Client: The target is a bacterial DNA mismatch repair protein MutS-like N-terminal domain-containing protein: MIAKKLINRYKELKQQVPDCILVMQVGIFMQVMNDDAHTIAELTGLQLQMGGDVNQPVVVGGFPHSGLNKYVGLLVREGHSVAVALQDEQKERHIREIIRVEIQKL

The starting antibody Fv, numbered sequentially along each chain, is: VH: EVKLEESGGGLVQPGGSMKLSCAASGFTFSDYQMNWVRQSPEKGLEWVAEIDPKSFNNAIYYAESVKERFTILRDDSKSSVYLQMNSLRAEDTGIYYCSRILLVSDTRMEIAMDVWGAGTTVTVSS VL: DIQMTQSPTSLSASVGETVTITCRTSENILDLLTWYQQKQGKSPQVLVYNAKNLADGVPSRFSGSGSGTQYSLKINSLQPEDFGTYYCQHLYDYPLTFGGGTKLEIK

This is the structural model for those sequences.
Amino acid sequence: MIAKKLINRYKELKQQVPDCILVMQVGIFMQVMNDDAHTIAELTGLQLQMGGDVNQPVVVGGFPHSGLNKYVGLLVREGHSVAVALQDEQKERHIREIIRVEIQKL
Amino acid sequence: EVKLEESGGGLVQPGGSMKLSCAASGFTFSDYQMNWVRQSPEKGLEWVAEIDPKSFNNAIYYAESVKERFTILRDDSKSSVYLQMNSLRAEDTGIYYCSRILLVSDTRMEIAMDVWGAGTTVTVSS
Amino acid sequence: DIQMTQSPTSLSASVGETVTITCRTSENILDLLTWYQQKQGKSPQVLVYNAKNLADGVPSRFSGSGSGTQYSLKINSLQPEDFGTYYCQHLYDYPLTFGGGTKLEIK
Repeated sequence: MIAKKLINRYKELKQQVPDCILVMQVGIFMQVMNDDAHTIAELTGLQLQMGGDVNQPVVVGGFPHSGLNKYVGLLVREGHSVAVALQDEQKERHIREIIRVEIQKL
Repeated sequence: EVKLEESGGGLVQPGGSMKLSCAASGFTFSDYQMNWVRQSPEKGLEWVAEIDPKSFNNAIYYAESVKERFTILRDDSKSSVYLQMNSLRAEDTGIYYCSRILLVSDTRMEIAMDVWGAGTTVTVSS
Repeated sequence: DIQMTQSPTSLSASVGETVTITCRTSENILDLLTWYQQKQGKSPQVLVYNAKNLADGVPSRFSGSGSGTQYSLKINSLQPEDFGTYYCQHLYDYPLTFGGGTKLEIK
């Protein structure tokens, strides 16, 4: 039940930034889910695992929150816009930064 | 060798204050998240607080039971973490340990609270 | 907060027996579970991290298993030095809560 709260929050925030890879803080780790997890894994070698529950499975990748700048930099260099959601003092998660990449083909 | 050594415990009256220290050696202290964990017969092991490295802006997290009464601090130049405890209550009585977080990988979620000090005893009693 | 339900609370067993201690979590913690051994008068020491990885120097008679919300610590062929208290802890989200502990007594 409580795991669904974090998954639902990720989905809510992703709806605000559908064109960004969303990295969301969960404790000590930054996490990415589903399609964003697959994208970051292809680009960085990030390892994925199954989260959620039997009725609502989710693919999850995670990296130490101390590595945030490294991963954001890698994603931006590969042409991906990134949204960063951090925990506040009440442990609620909000988008705190959006780094948009302007794609200039040619 | 990696070592953590707590100090500063003792007897204190309810409502009083106390500052605990934890001195680290044998590793690059400034790279590690540091934690306080306490232990009592009634509650067992209870996580108290964490402070992050400077690379994550020294972010701080508290257990709800100690929030606004305790302050975790770090001094990287002295390889030390501290716990300032104010408005102490009887239920704060216990052995206080410091511990570090080891992040085993940067590409998967692998983690351990791998090194603990021997602890320092805090007794809150009239 | 993630509740950690550890069972049994206490356990008596003979040398050479195999015992299992369980830890249930109120939500999926993505295998971010640590098992500790605490001998009387000492601080906790890591036995297993990430649910199933043995820490350095831990005898192979210890093993961790499980995923999602259910985790176990198994001790094969108990030895006299295995006496003590065992704790689980999650490192998934704050607060980083512990189980209530299992006191293991050797006959």

Consultant: All structures and binding effects discussed here are computed predictions, not measurements.

Client: The first round makes heavy T107->D in CDR-H3 and light Y92->F in CDR-L3. What do they do?

Consultant: Heavy T107 shares a backbone hydrogen bond with target Q47, and light Y92 rests against target L6 and V26. The pair is expected to help and becomes the reference, our best design so far. Both contacts persist. Dropping a hydroxyl beside greasy residues may be favorable, but the contacts don't show which swap matters.

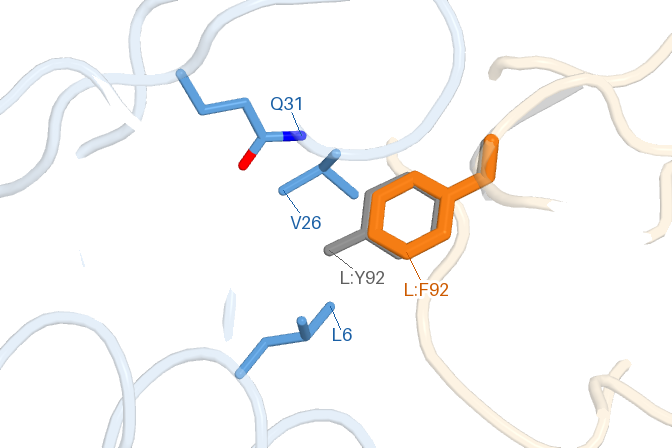
Light Y92->F beside target L6, V26 and Q31, with the old side chain gray, the new one orange and the target blue. The close-ups each come from a single predicted structure, whose polar contacts are dashed; the description keeps to bonds found in a majority of the models.

Client: What about heavy F56->Y, in CDR-H2 against target H65, with light L32->F, in CDR-L1 against target F29?

Consultant: That variant is a poorer predicted binder, so the reference stays. The antibody shifts: heavy Y56 moves to target P64, S66 and G67, while light F32 keeps its partner. Hydrogen bonds to target H65 and Q25 disappear, perhaps because the larger side chains fit only after that shift.

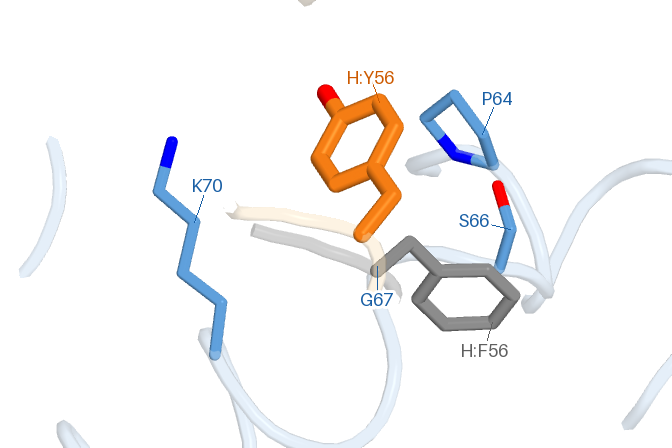
Heavy F56->Y near target P64, S66, G67 and K70, with the old binder laid onto the new pose.

Client: Suppose light L32->F comes with heavy E50->A and light F92->V?

Consultant: Light L32 meets target F29, heavy E50 meets target I28, and light F92 covers target L6 and V26. These swaps are predicted to weaken binding greatly and are dropped. No reliable bound arrangement emerges, so lost packing from the two smaller side chains is only a guess.

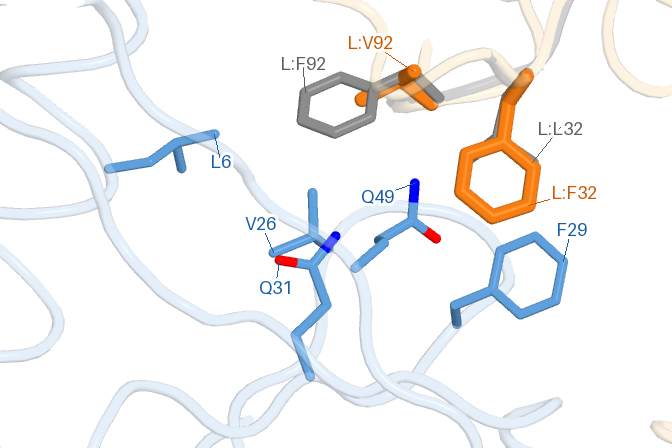
Light F92->V and L32->F near target L6, V26 and F29, with the variant laid onto the earlier pose.

Client: Heavy D52 hydrogen-bonds to target H65, and heavy L103 in CDR-H3 contacts target F29 and P64. How do heavy D52->E and L103->F fare?

Consultant: Predicted binding is about unchanged, and the reference stands. Heavy E52 keeps the bond and also leans on target H65, while heavy F103 adds target I28 and H65. Losses elsewhere, including a salt bridge from light D1 to target K91, may offset the gains.

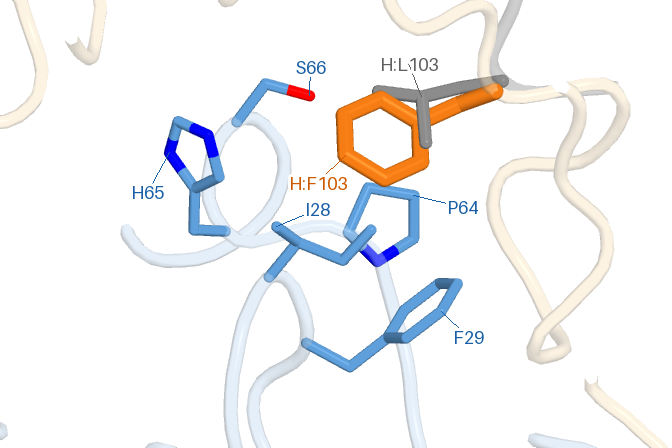
Heavy L103->F among target I28, F29, P64, H65 and S66.

Client: And heavy D52->E with heavy F56->W and R108->T?

Consultant: Heavy D52 and F56 both engage target H65, and heavy R108 lies against target Q47. By the model, this design is more likely to bind, and it becomes the reference. Heavy W56 spreads over target M30, H65, L68 and L86, heavy E52 holds target H65, and heavy T108 only grazes the surface. The broad indole ring plausibly suits this largely hydrophobic patch, though no swap is isolated.

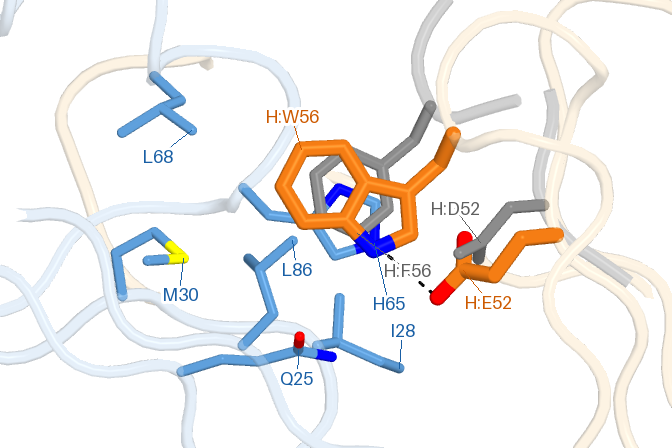
Heavy F56->W and D52->E near target M30, H65, L68 and L86.

Client: In CDR-L1, light N28 contacts target M1 and I2, with a backbone bond to the former, and light L32 touches target F29. What happens with light N28->D and L32->P?

Consultant: They are expected to hurt badly, and neither is kept. Both positions retain their partners, so the local contacts don't explain it. Proline may strain the loop, and heavy E50 and I101 lose target I28.

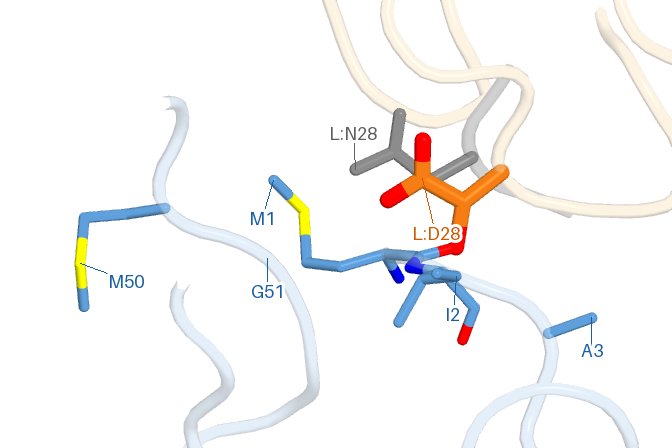
Light N28->D beside target M1, I2 and A3.

Client: How about heavy L103->D with light F92->L and Y94->D?

Consultant: Heavy L103 sits on target I28, F29 and P64, light F92 on target I2, L6 and V26, and light Y94 on target G27 and K91. The result is a far poorer predicted binder, leaving the reference in place. The model finds no dependable docking. Putting a charge against hydrophobic residues while removing two aromatic rings is a plausible cause.

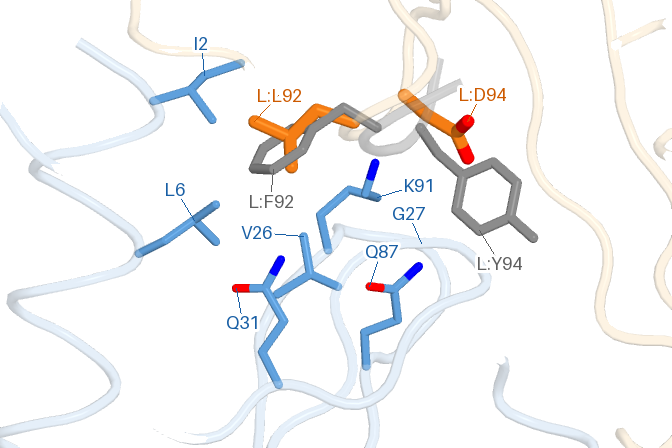
Light F92->L and Y94->D near target I2, L6, V26, G27 and K91.

Client: Heavy W56 spans target M30, H65, L68 and L86, and light L30 touches target I2, Q49 and V60. What do heavy W56->G and light L30->T do?

Consultant: Binding is predicted to weaken sharply, so both are discarded. The antibody slips, heavy G56 just brushes target H65 and S66, and light T30 has no lasting partner. The pair probably removes hydrophobic anchors from both chains at once.

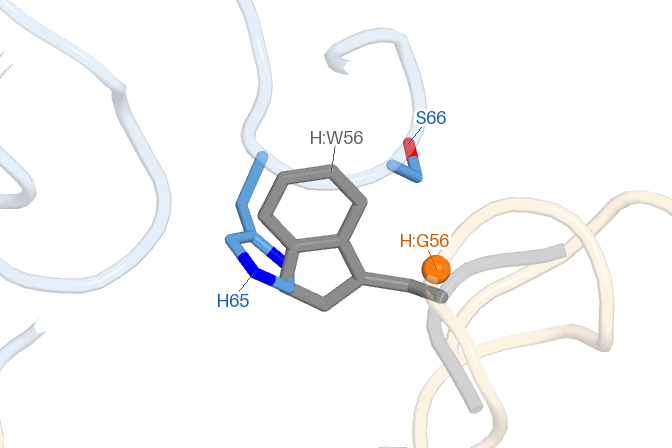
Heavy W56->G near target H65 and S66, with the old binder laid onto the new pose.

Client: What if CDR-H3 takes heavy L103->F, D106->E and I111->A?

Consultant: Heavy L103 covers target I28, F29 and P64, heavy D106 bonds to target S66 and touches G67, and heavy I111 meets target I28 and F29. This is a better predicted binder and the new reference. Heavy F103 adds target H65, while heavy E106 and A111 make only faint contact. The smaller alanine may give the ring room, which would fit the earlier lack of gain from heavy L103->F, but other residues differ too.

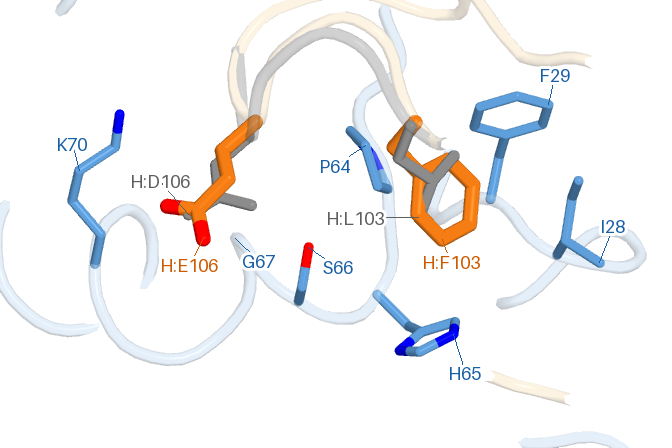
Heavy L103->F and D106->E near target I28, F29, P64, H65 and S66.

Client: Next come heavy T108->S, light N28->H and light L32->T. What changes?

Consultant: Heavy T108 skims target F29 and G62 through P64, light N28 holds target M1 and I2, and light L32 meets target F29. The variant is about equally likely to bind, by the model, so the reference remains. Heavy S108 reaches target Q47, light H28 keeps both partners, and light T32 loosens its contact. A new salt bridge from heavy E106 to target K70 may compensate.

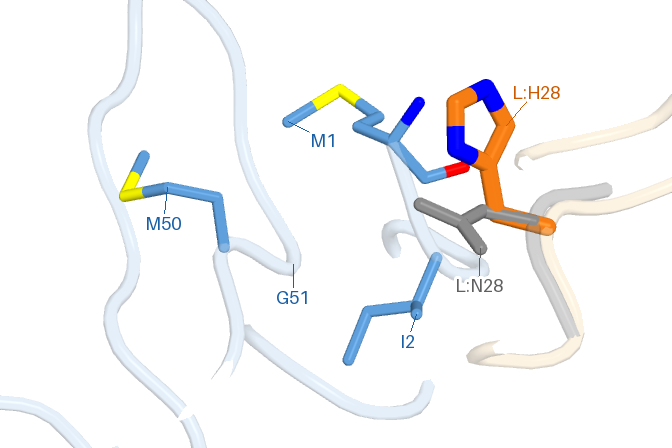
Light N28->H beside target M1, I2, M50 and G51.

Client: And heavy D107->S with light L32->M and F92->Y?

Consultant: Heavy D107 now has a salt bridge to target K70 and a hydrogen bond to target Y71. Light L32 touches target F29, and light F92 touches target I2, L6 and V26. The set is expected to hurt and is not kept. Heavy S107 bonds to the target Q47 backbone instead, although heavy E106 takes over the salt bridge. Light M32 keeps its partner, but light Y92 retains only target L6, again suggesting that the hydroxyl is unwelcome.

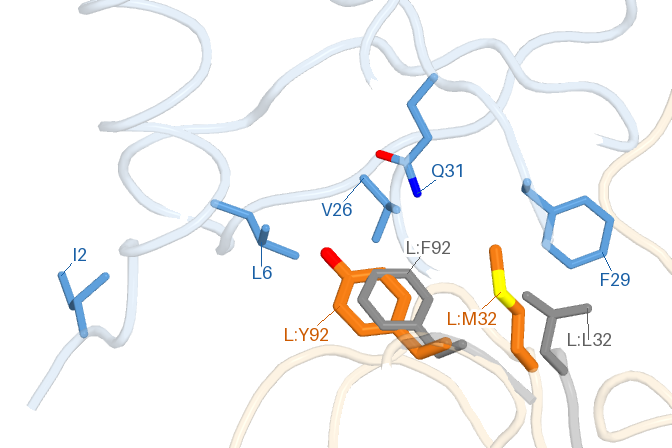
Light F92->Y and L32->M near target I2, L6, V26 and F29.

Client: What of heavy F103->Y, heavy M109->H and light Y94->D?

Consultant: Heavy F103 contacts target I28, F29, P64 and H65, heavy M109 contacts target F29 and G62, and light Y94 contacts target G27, I28 and K91. The model makes this variant less likely to bind, so the reference holds. The three new residues hydrogen-bond to target I28, Q49 and Q87, respectively. However, heavy Y103 loses target H65, light D94 loses target G27 and I28, and heavy Y61 and Y62 lose hydrogen bonds. The new polar contacts apparently fail to repay those losses.

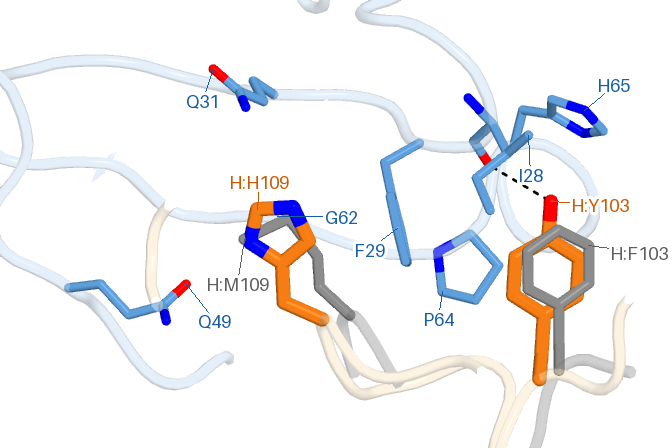
Heavy F103->Y and M109->H near target I28, F29, Q49, G62 and P64.

Client: How do heavy W56->D, light L30->M and light Y94->K compare?

Consultant: Heavy W56 lies on target M30, H65, L68 and L86, light L30 on target I2, Q49 and V60, and light Y94 on target G27, I28 and K91. Together the swaps are predicted to weaken binding, and none carries forward. Heavy D56 bonds to target H65 and S66 but leaves the hydrophobic residues. Light M30 trades target I2 for G51, and light K94 keeps only target G27. Losing both rings probably matters.

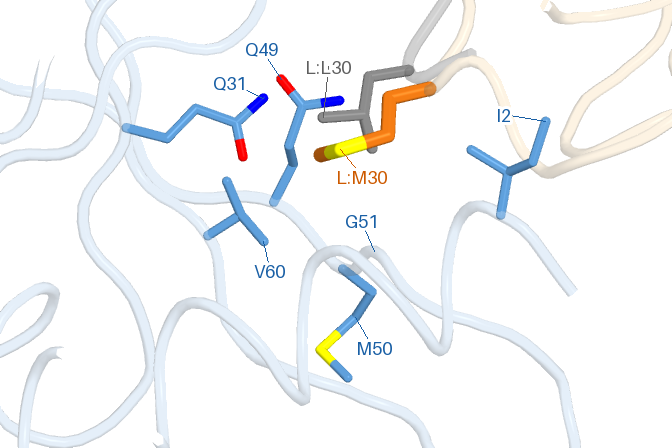
Light L30->M near target I2, Q49, G51 and V60.

Client: Heavy E110 scarcely reaches target F29, while light L30 contacts target I2, Q49 and V60, with a backbone bond to Q49. What follows from heavy E110->L and light L30->D?

Consultant: A much poorer predicted binder, so the reference is unchanged. The antibody docks differently, with heavy L110 grazing target I2 and light D30 forming salt bridges to target K5 and R93. The charge may be incompatible with the leucine's hydrophobic seat.

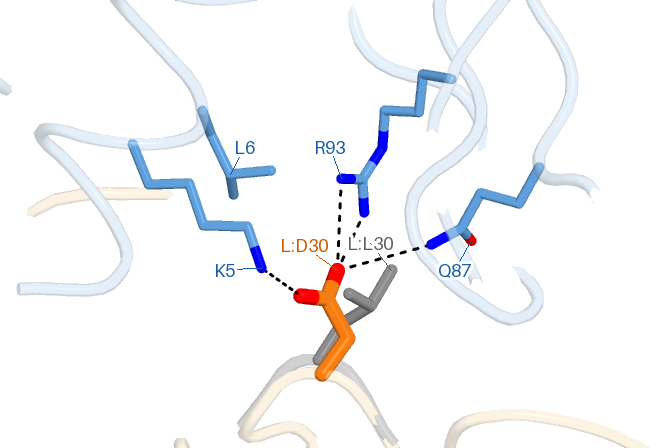
Light L30->D near target K5, Q87 and R93, with the old binder laid onto the new pose.

Client: What about heavy Q33->N, where the CDR-H1 glutamine brushes target I28 and H65, with light N28->W, where the asparagine holds target M1 and I2?

Consultant: The pair is expected neither to help nor to hurt, and the reference stays. Heavy N33 only skims target I28. Light W28 turns to target G51 and G52 while light E27 picks up target M1 and I2, so the contacts seem merely redistributed.

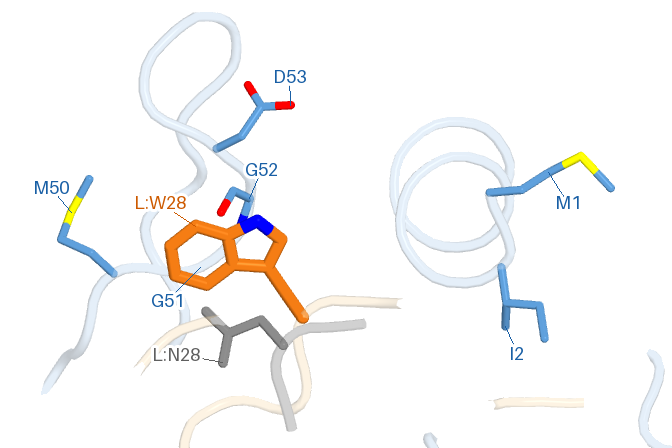
Light N28->W near target M1, I2, G51 and G52.

Client: And heavy T108->I with light L30->W and F92->T?

Consultant: Heavy T108 lightly touches target F29 and G62 through P64, light L30 sits on target I2, Q49 and V60, and light F92 on target I2, L6 and V26. This variant is far less likely to bind, by the model, and is set aside. Heavy I108 reaches target Q47, light W30 trades target I2 for G51, and light T92 merely brushes target V26 and G27. Uncovering target I2 and L6 is a likely cost.

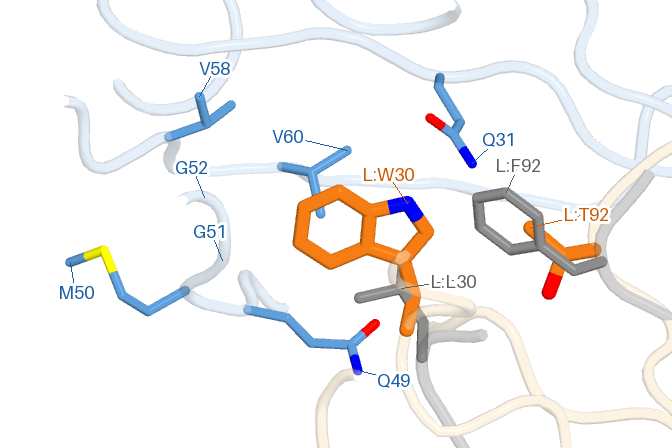
Light L30->W and F92->T near target Q31, Q49, G51 and V60.

Client: Which design is best overall?

Consultant: The reference from round nine is a far better predicted binder than the start, with a confidently modelled interface. It carries heavy D52->E, F56->W, L103->F, D106->E, T107->D, R108->T and I111->A, plus light Y92->F: VH: EVKLEESGGGLVQPGGSMKLSCAASGFTFSDYQMNWVRQSPEKGLEWVAEIEPKSWNNAIYYAESVKERFTILRDDSKSSVYLQMNSLRAEDTGIYYCSRILFVSEDTMEAAMDVWGAGTTVTVSS VL: DIQMTQSPTSLSASVGETVTITCRTSENILDLLTWYQQKQGKSPQVLVYNAKNLADGVPSRFSGSGSGTQYSLKINSLQPEDFGTYYCQHLFDYPLTFGGGTKLEIK

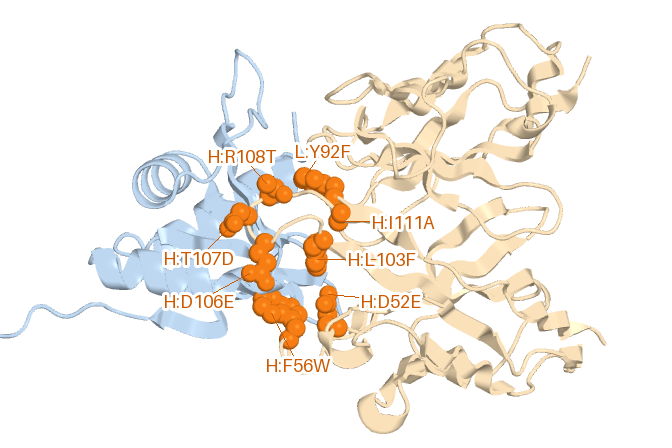
The whole final complex, target pale blue and binder pale orange, with side chains that differ from the start as orange spheres.

Client: What does this target want from a binder?

Consultant: The predictions favor hydrophobic coverage, though swaps always come in groups, so individual preferences are inferred. Tryptophan suits heavy 56, over target M30, H65, L68 and L86. Phenylalanine suits heavy 103, with heavy I101 and M109 helping cover target I28 and F29. The light chain favors phenylalanine at 92 and leucine at 30 around target I2, L6, V26 and V60, plus tyrosine at 94 against target G27 and I28.

Polar contacts accompany that packing: heavy E52 with target H65, heavy Y61 with target Q25 and Q87, heavy D107 with target K70 and Y71, and light D93 with target Q87 and R93. Light 28 and heavy 108 appear more adaptable, within limits.

The predictions argue against shrinking the hydrophobic anchors, giving them charges or hydroxyls, or putting proline or phenylalanine at light 32. They also discourage trading established packing for new hydrogen bonds or salt bridges.